Nanobody substitutions against Tail protein X

The target is Tail protein X from Chryseobacterium sp. 7.

Target sequence: MADTIQYITQDGERWDSISWKMYGTVREIPRLISANPQVPISERLKAGTVLVVPVLESYNLKTDKDQLPPWKQ

Starting nanobody, numbered sequentially along its chain: QVQLQESGGGLVQAGGSLRLSCAASERLSSLDAMGWFRQGPGKEREFAAAISLTEPLLYYADSVKGRFTISRDNDKNTVYLQMNSLKPDDTAVYYCAASRRGNRFRYSREEKYDYWGQGTQVTVSS

Computed backbone of the complex, before any changes:
Amino acid sequence: MADTIQYITQDGERWDSISWKMYGTVREIPRLISANPQVPISERLKAGTVLVVPVLESYNLKTDKDQLPPWKQ
Amino acid sequence: QVQLQESGGGLVQAGGSLRLSCAASERLSSLDAMGWFRQGPGKEREFAAAISLTEPLLYYADSVKGRFTISRDNDKNTVYLQMNSLKPDDTAVYYCAASRRGNRFRYSREEKYDYWGQGTQVTVSS
């Protein structure tokens, strides 16, 4: 069962800002663009644009990297 | 503490539309999310749609995407579920739920919701 997360843009929002907001990184911009082929490729998006935001398992891996290093256990 | 009151359910023919409303007993700005779950005859309750009240995020189960639209009216402390192109499989009791916990990626999960309404029946005839 795959749930869909949609992001509703404000006028002038950028792909990099949305990637940073949703994932904490700009490296996921290609994934956002690929999930939204109906959206014209543009540096800035018009208000009210509906974007599909993929849920990424790598977000949980960042939490795992916050564990204490082994030598401090 | 937060009371939720659903309305708008009823009987409708396949292909028809209904709009459900969920009025909250406090301002929507005090909540993190509101959503709709549904339980059909002989089935477990399942997620339908949700809206974050703090971020511009909407959530839809794959089974309703493109047919259902969730929205909010801050002045009326109400969240709406517009249901279009209804099918007999959409027959269910629809429950409104609210969350006071931030969880951007998990609002499709029942356990993230602290407050629940009593439900409203939607019946779609073929």
């Amino acid at each position: 069962m795959a749930d869909t997360i949609q992001y509703i843009t404000q006028d002038g929002e950028r792909w990099d800002s949305i990637s940073w907001k949703m994932y904490g990184t700009v490296r996921e911009i290609p994934r956002l663009i690929s999930a939204n082929p109906q959206v014209p490729i543009s540096e800035r998006l018009k208000a009210g644009t509906v974007l599909v935001v993929p849920v990424l398992e790598s977000y949980n891996l960042k939490t795992d990297k916050d564990q204490l290093p082994p030598w401090k256990q | 503490q937060v009371q939720l009151q659903e309305s708008g359910g009823g009987l409708v023919q396949a292909g028809g539309s209904l709009r459900l409303s969920c009025a909250a007993s406090e301002r929507l700005s005090s909540l993190d999310a509101m959503g709709w779950f549904r339980q059909g005859p002989g089935k477990e309750r399942e997620f339908a749609a949700a809206i974050s009240l703090t971020e511009p995020l909407l959530y839809y189960a794959d089974s309703v995407k493109g047919r259902f639209t969730i929205s909010r009216d801050n002045d009326k402390n109400t969240v709406y579920l517009q249901m279009n192109s209804l099918k007999p499989d959409d027959t269910a009791v629809y429950y409104c739920a609210a969350s006071r916990r931030g969880n951007r990626f998990r609002y499709s999960r029942e356990e993230k919701y602290d407050y629940w309404g009593q439900g409203t029946q939607v019946t779609v005839s073929s």

Every structure and binding outcome here is a computational prediction, not a measurement.

Problem. What do L57G in CDR2 and S108N in CDR3 do to the starting nanobody, our first incumbent?

Solution. The candidate scores far below it, with no reliable pose. In the incumbent, L57 rests against target Y7 and M22, and S108 hydrogen-bonds to target D3. Glycine would remove that nonpolar packing, but either substitution could be responsible.

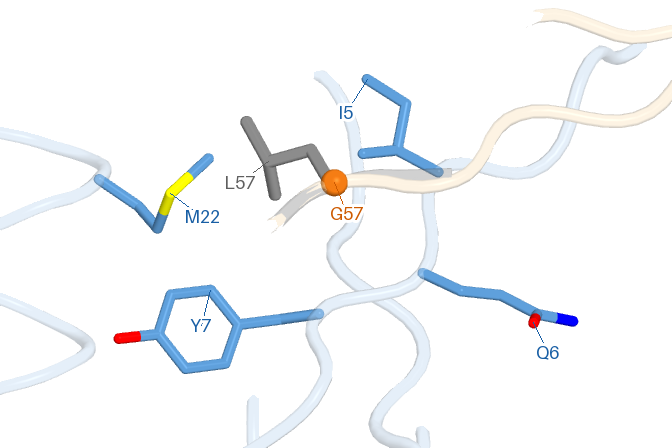
L57G is overlaid on the earlier pose near target Y7 and M22, with the old side chain gray, the new orange and target residues blue. These views use one predicted model apiece and draw its polar contacts as dashes; the text counts only contacts that most of the models share.

Problem. How do L57Q and Y59M, both in CDR2, fare?

Solution. Predicted binding is much weaker, and no convincing complex forms. Glutamine brings a polar amide to leucine's hydrophobic site, while methionine replaces the ring lying against target I5. Both changes may contribute.

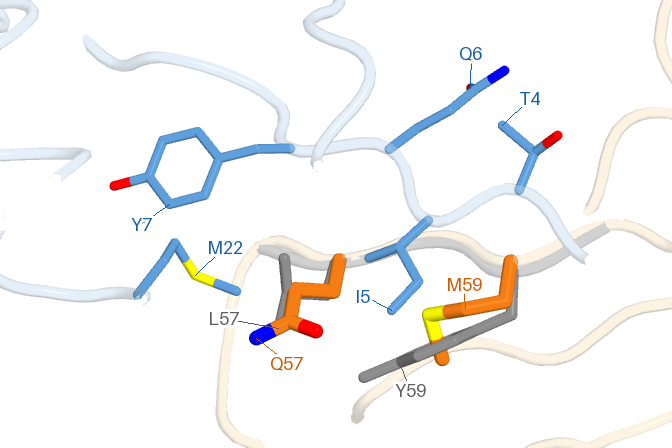
L57Q and Y59M are superimposed on the earlier pose beside target I5, Y7 and M22.

Problem. What follows from L57P and L58N in CDR2?

Solution. This candidate falls far below the incumbent and cannot be placed confidently. Binder L58 normally pairs its backbone with target Q6 and touches target I8. Proline may distort that strand pairing, and asparagine is a less hydrophobic partner for isoleucine.

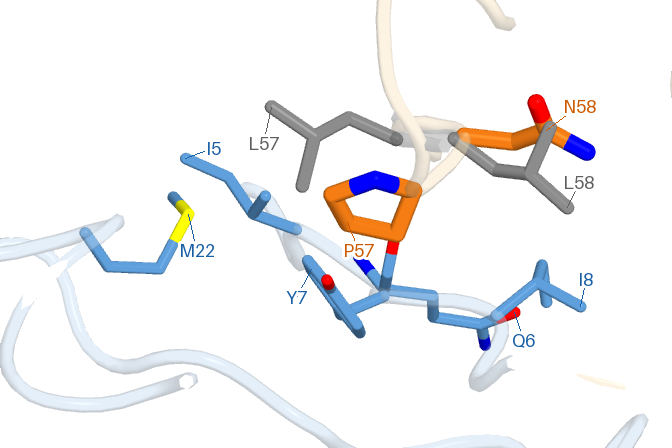
L57P and L58N are laid onto the earlier pose by target Q6, Y7 and I8.

Problem. How does CDR3 respond to R104P with S108A?

Solution. The candidate is predicted to bind more weakly, in an uncertain pose. Binder R104 had touched target M22 and hydrogen-bonded to the backbone of target K21. Proline cannot donate that bond, and alanine lacks the hydroxyl that serine offers target D3, so either loss may matter.

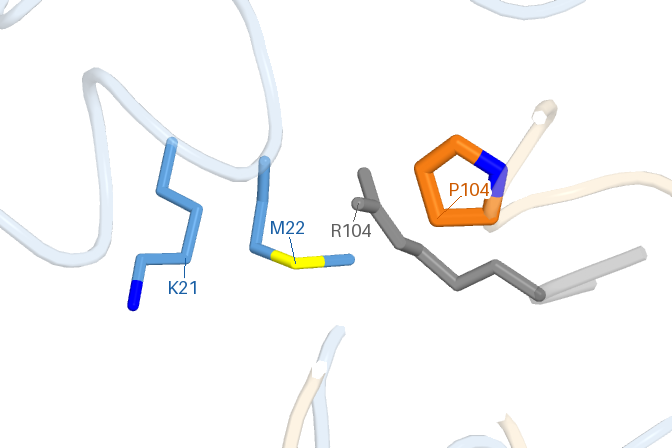
R104P appears beside target K21 and M22.

Problem. What happens with L57F in CDR2 and R106H in CDR3?

Solution. The pair scores far below the incumbent and yields no dependable pose. Binder R106 had only grazed target N60. Phenylalanine may fit poorly against target Y7 and M22 despite being hydrophobic, though its effect is not isolated.

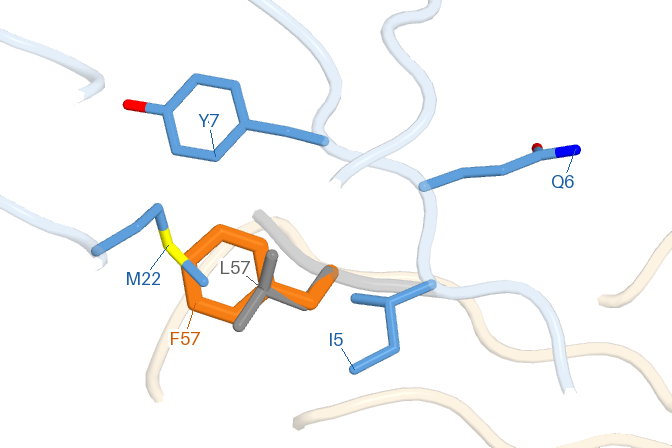
L57F is overlaid on the earlier pose near target Y7 and M22.

Problem. What does N103S in CDR3 do alone?

Solution. The candidate is predicted to bind more tightly and becomes the incumbent. Asparagine had no steady contact, whereas serine brushes target D64. Binder R106 also gains packing and a hydrogen bond with target N60, suggesting that the smaller residue helps the loop settle.

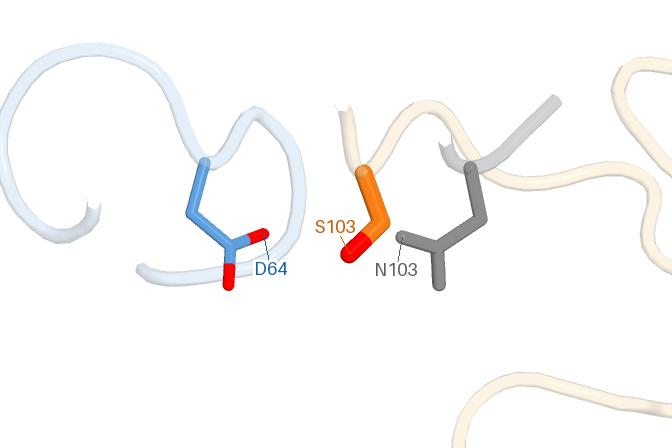
N103S is shown with target D64.

Problem. With S103 in place, how do R106Y and S108N in CDR3 compare?

Solution. They score far below the incumbent, without a trustworthy pose. The substitutions remove an arginine that hydrogen-bonds to target N60 and forms a salt bridge with target D64, and alter the partner of target D3. This pair alone cannot show which matters.

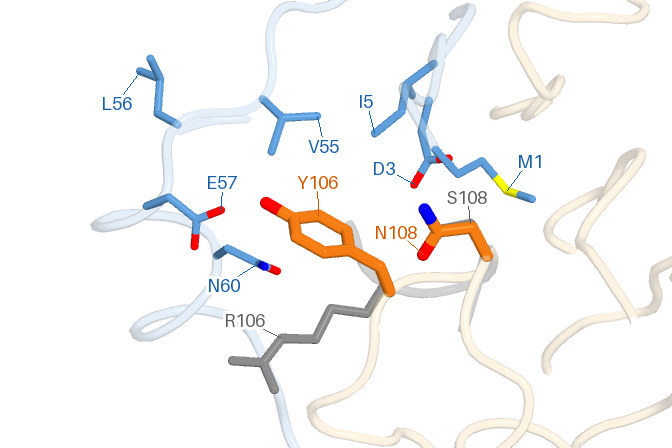
R106Y and S108N are superimposed on the earlier pose near target D3 and N60.

Problem. What about R106Y by itself?

Solution. It scores about level with the incumbent, which stays. Tyrosine trades arginine's polar bonds for packing against target D64, and binder D62 loses a backbone hydrogen bond to target A2. The previous drop therefore seems to require S108N, alone or in combination.

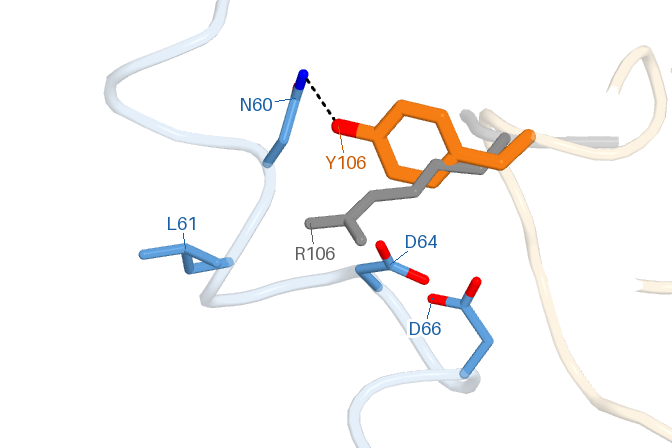
R106Y is drawn with target N60, L61, D64 and D66.

Problem. And if R106Y comes with K112A, also in CDR3?

Solution. Predicted binding is tighter, and both substitutions carry forward. Y106 now lies against target L68, P69, P70 and W71, while position 112 exchanges a salt bridge with target D64 for contact with target P70. Binder R101 hydrogen-bonds to that proline's backbone, the binder's G102 backbone bonds to target Q73, and binder R109 meets target W71. The bond to target A2 is again lost.

Since R106Y alone is neutral, K112A makes the difference in this background, perhaps by freeing CDR3 to engage the target's largely nonpolar C-terminal stretch.

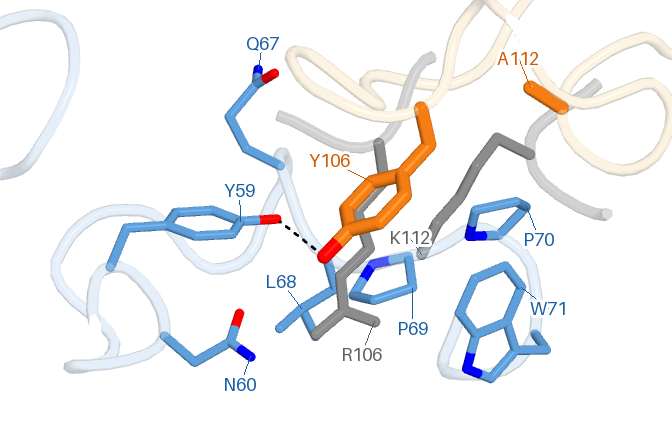
R106Y and K112A appear with target L68, P69, P70 and W71.

Problem. What comes of adding G102S and S108N to this CDR3?

Solution. The candidate scores above the incumbent and replaces it. S102 keeps the backbone bond to target Q73 and adds contact with target D66. N108 preserves the hydrogen bond to target D3, although binder A112 eases away from target P70. Neither substitution earns sole credit, but the cost of asparagine at 108 evidently depends on its surroundings.

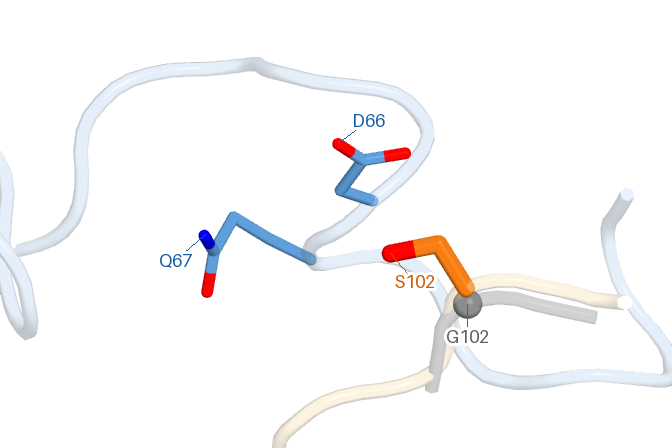
G102S is shown beside target D66 and Q67.

Problem. How does S102K, at the same CDR3 site, perform?

Solution. It is predicted to bind much more weakly. Lysine loses serine's contacts, only skimming target K72 and Q73, and the pose shifts. Contacts appear with target Y59, W71 and K72, but binder R104 and F105 both leave target M22, and F105 also leaves target Y23. The long, charged side chain may displace the loop from this hydrophobic patch.

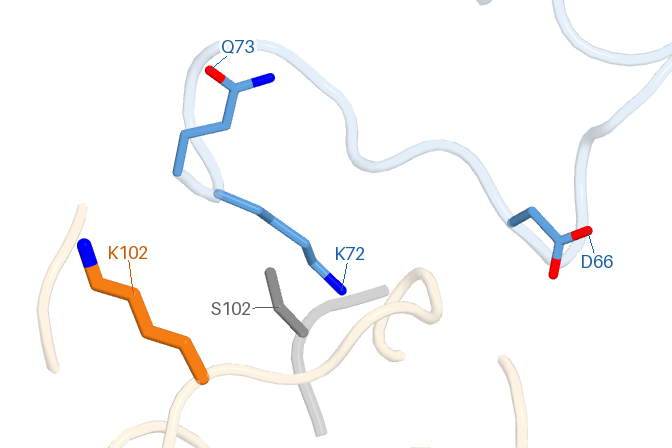
S102K is drawn with target D66, K72 and Q73.

Problem. Where do S102N and R104T in CDR3 rank?

Solution. They score below the incumbent. N102 has no lasting contact, and T104 only brushes target I5 and M22, where arginine had packed against target M22 and Q67. A new salt bridge between binder E55 and target K21 apparently fails to compensate.

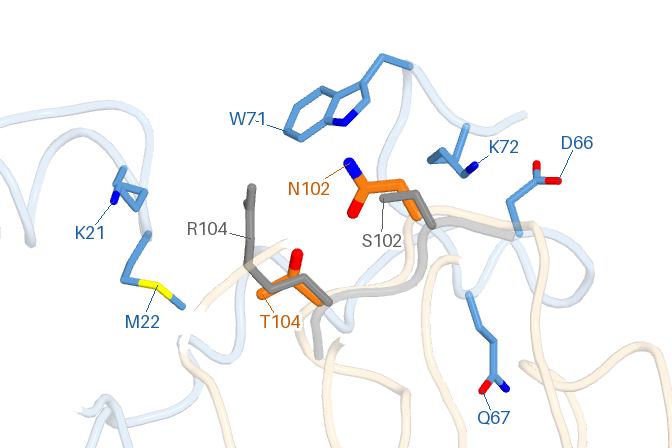
S102N and R104T appear with target K21, M22, D66 and Q67.

Problem. What is the effect of L57S and Y59W in CDR2?

Solution. Modelled binding is far weaker, and the pose is unresolved. Serine offers little nonpolar surface to target Y7 and M22, while tryptophan may crowd target I5. Their effects cannot be separated.

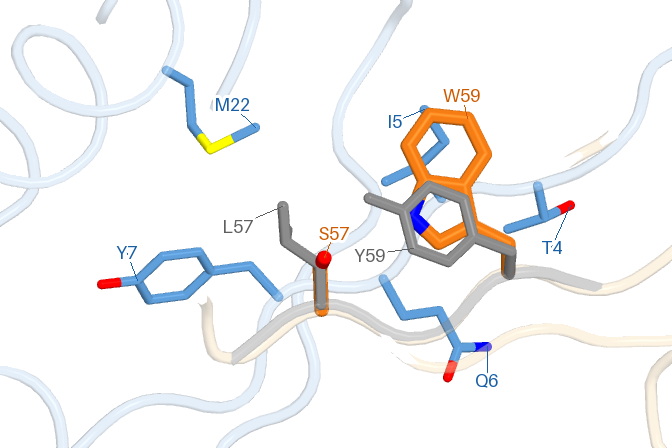
L57S and Y59W are laid onto the earlier pose by target I5, Y7 and M22.

Problem. How does Y59M in CDR2 fare alongside R101S in CDR3?

Solution. The candidate lands far below the incumbent, with no reliable placement. Binder R101 by now only grazes target P70 and Q73, so losing the ring against target I5 is a plausible, unproven cause.

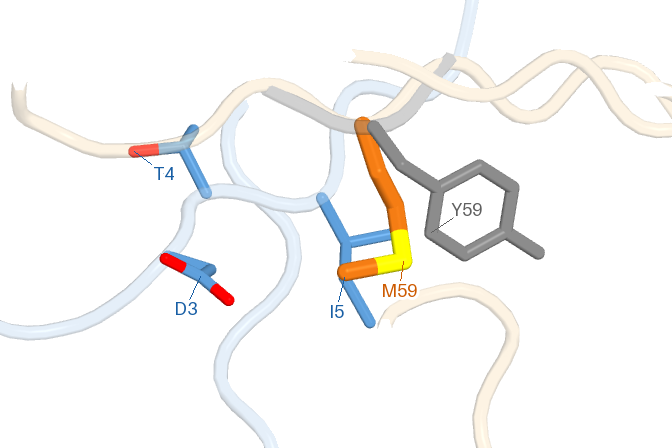
Y59M is shown near target D3, T4 and I5.

Problem. What results from P56D in CDR2 and A112G in CDR3?

Solution. Much weaker binding is predicted, and no clear pose emerges. Binder P56 sits against target Y7 and I8 and shares a backbone hydrogen bond with the latter, while binder A112 lightly touches target P70. Aspartate's charge may suit proline's nonpolar site poorly, and glycine may loosen CDR3.

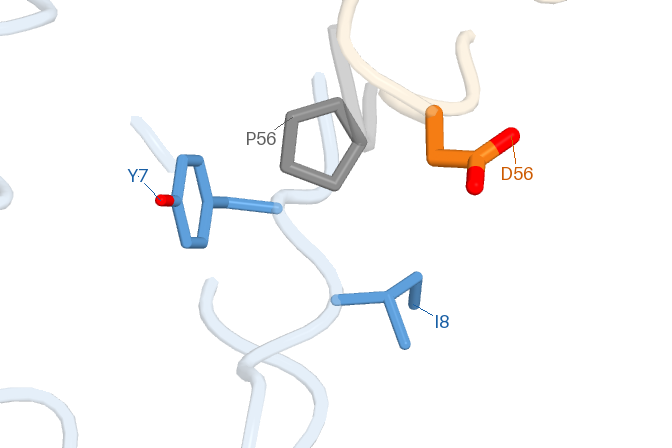
P56D is overlaid on the earlier pose beside target Y7 and I8.

Problem. How do L58Y in CDR2 and F105L in CDR3 compare with the incumbent?

Solution. They score below it. Y58 retains leucine's contacts with target Q6 and I8. F105 had nestled among target I5, M22, Y23, V55 and L61, but leucine barely reaches part of that patch. Binder Y106 and E111 also lose target P70, while binder R104 gains target K21. Losing the large ring seems the likelier cause, though it is not tested alone.

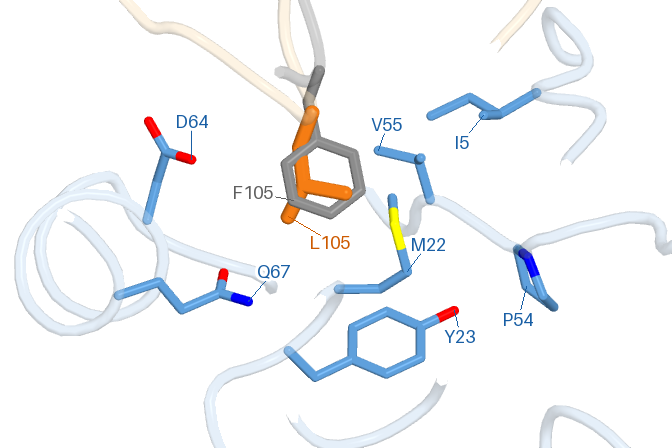
F105L appears among target I5, M22, Y23 and V55.

The best design carries G102S, N103S, R106Y, S108N and K112A. It scores far above the start, with a moderately confident predicted interface.

Final sequence: QVQLQESGGGLVQAGGSLRLSCAASERLSSLDAMGWFRQGPGKEREFAAAISLTEPLLYYADSVKGRFTISRDNDKNTVYLQMNSLKPDDTAVYYCAASRRSSRFYYNREEAYDYWGQGTQVTVSS

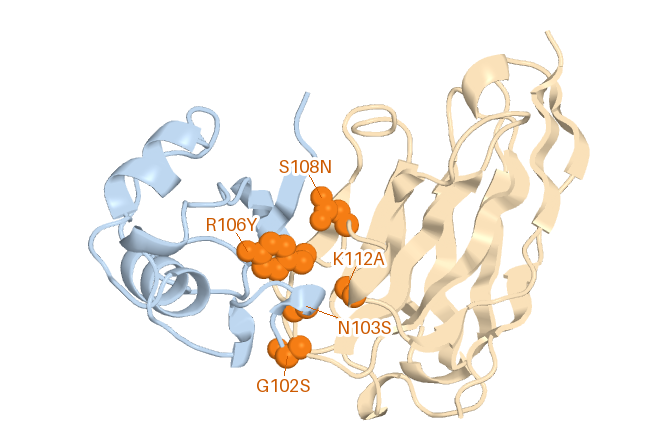
The final complex shows the target in pale blue and the binder in pale orange, with substituted side chains as orange spheres.

The predictions favor keeping the backbone pairing of binder P56, L58 and Y60 with target I8, Q6 and T4, supported by nonpolar packing from binder L57 and Y59. In CDR3, they favor a large aromatic F105 against the patch around target M22, a long R104 beside it, and small serines at 102 and 103. They also favor Y106 together with A112 for engaging target L68 through P70, and a hydrogen-bonding partner for target D3 at binder position 108.

They disfavor lysine at binder position 102. Every candidate replacing binder P56, L57, L58, Y59, R104 or F105 also scores lower, so these are best retained, although that evidence comes entirely from paired substitutions.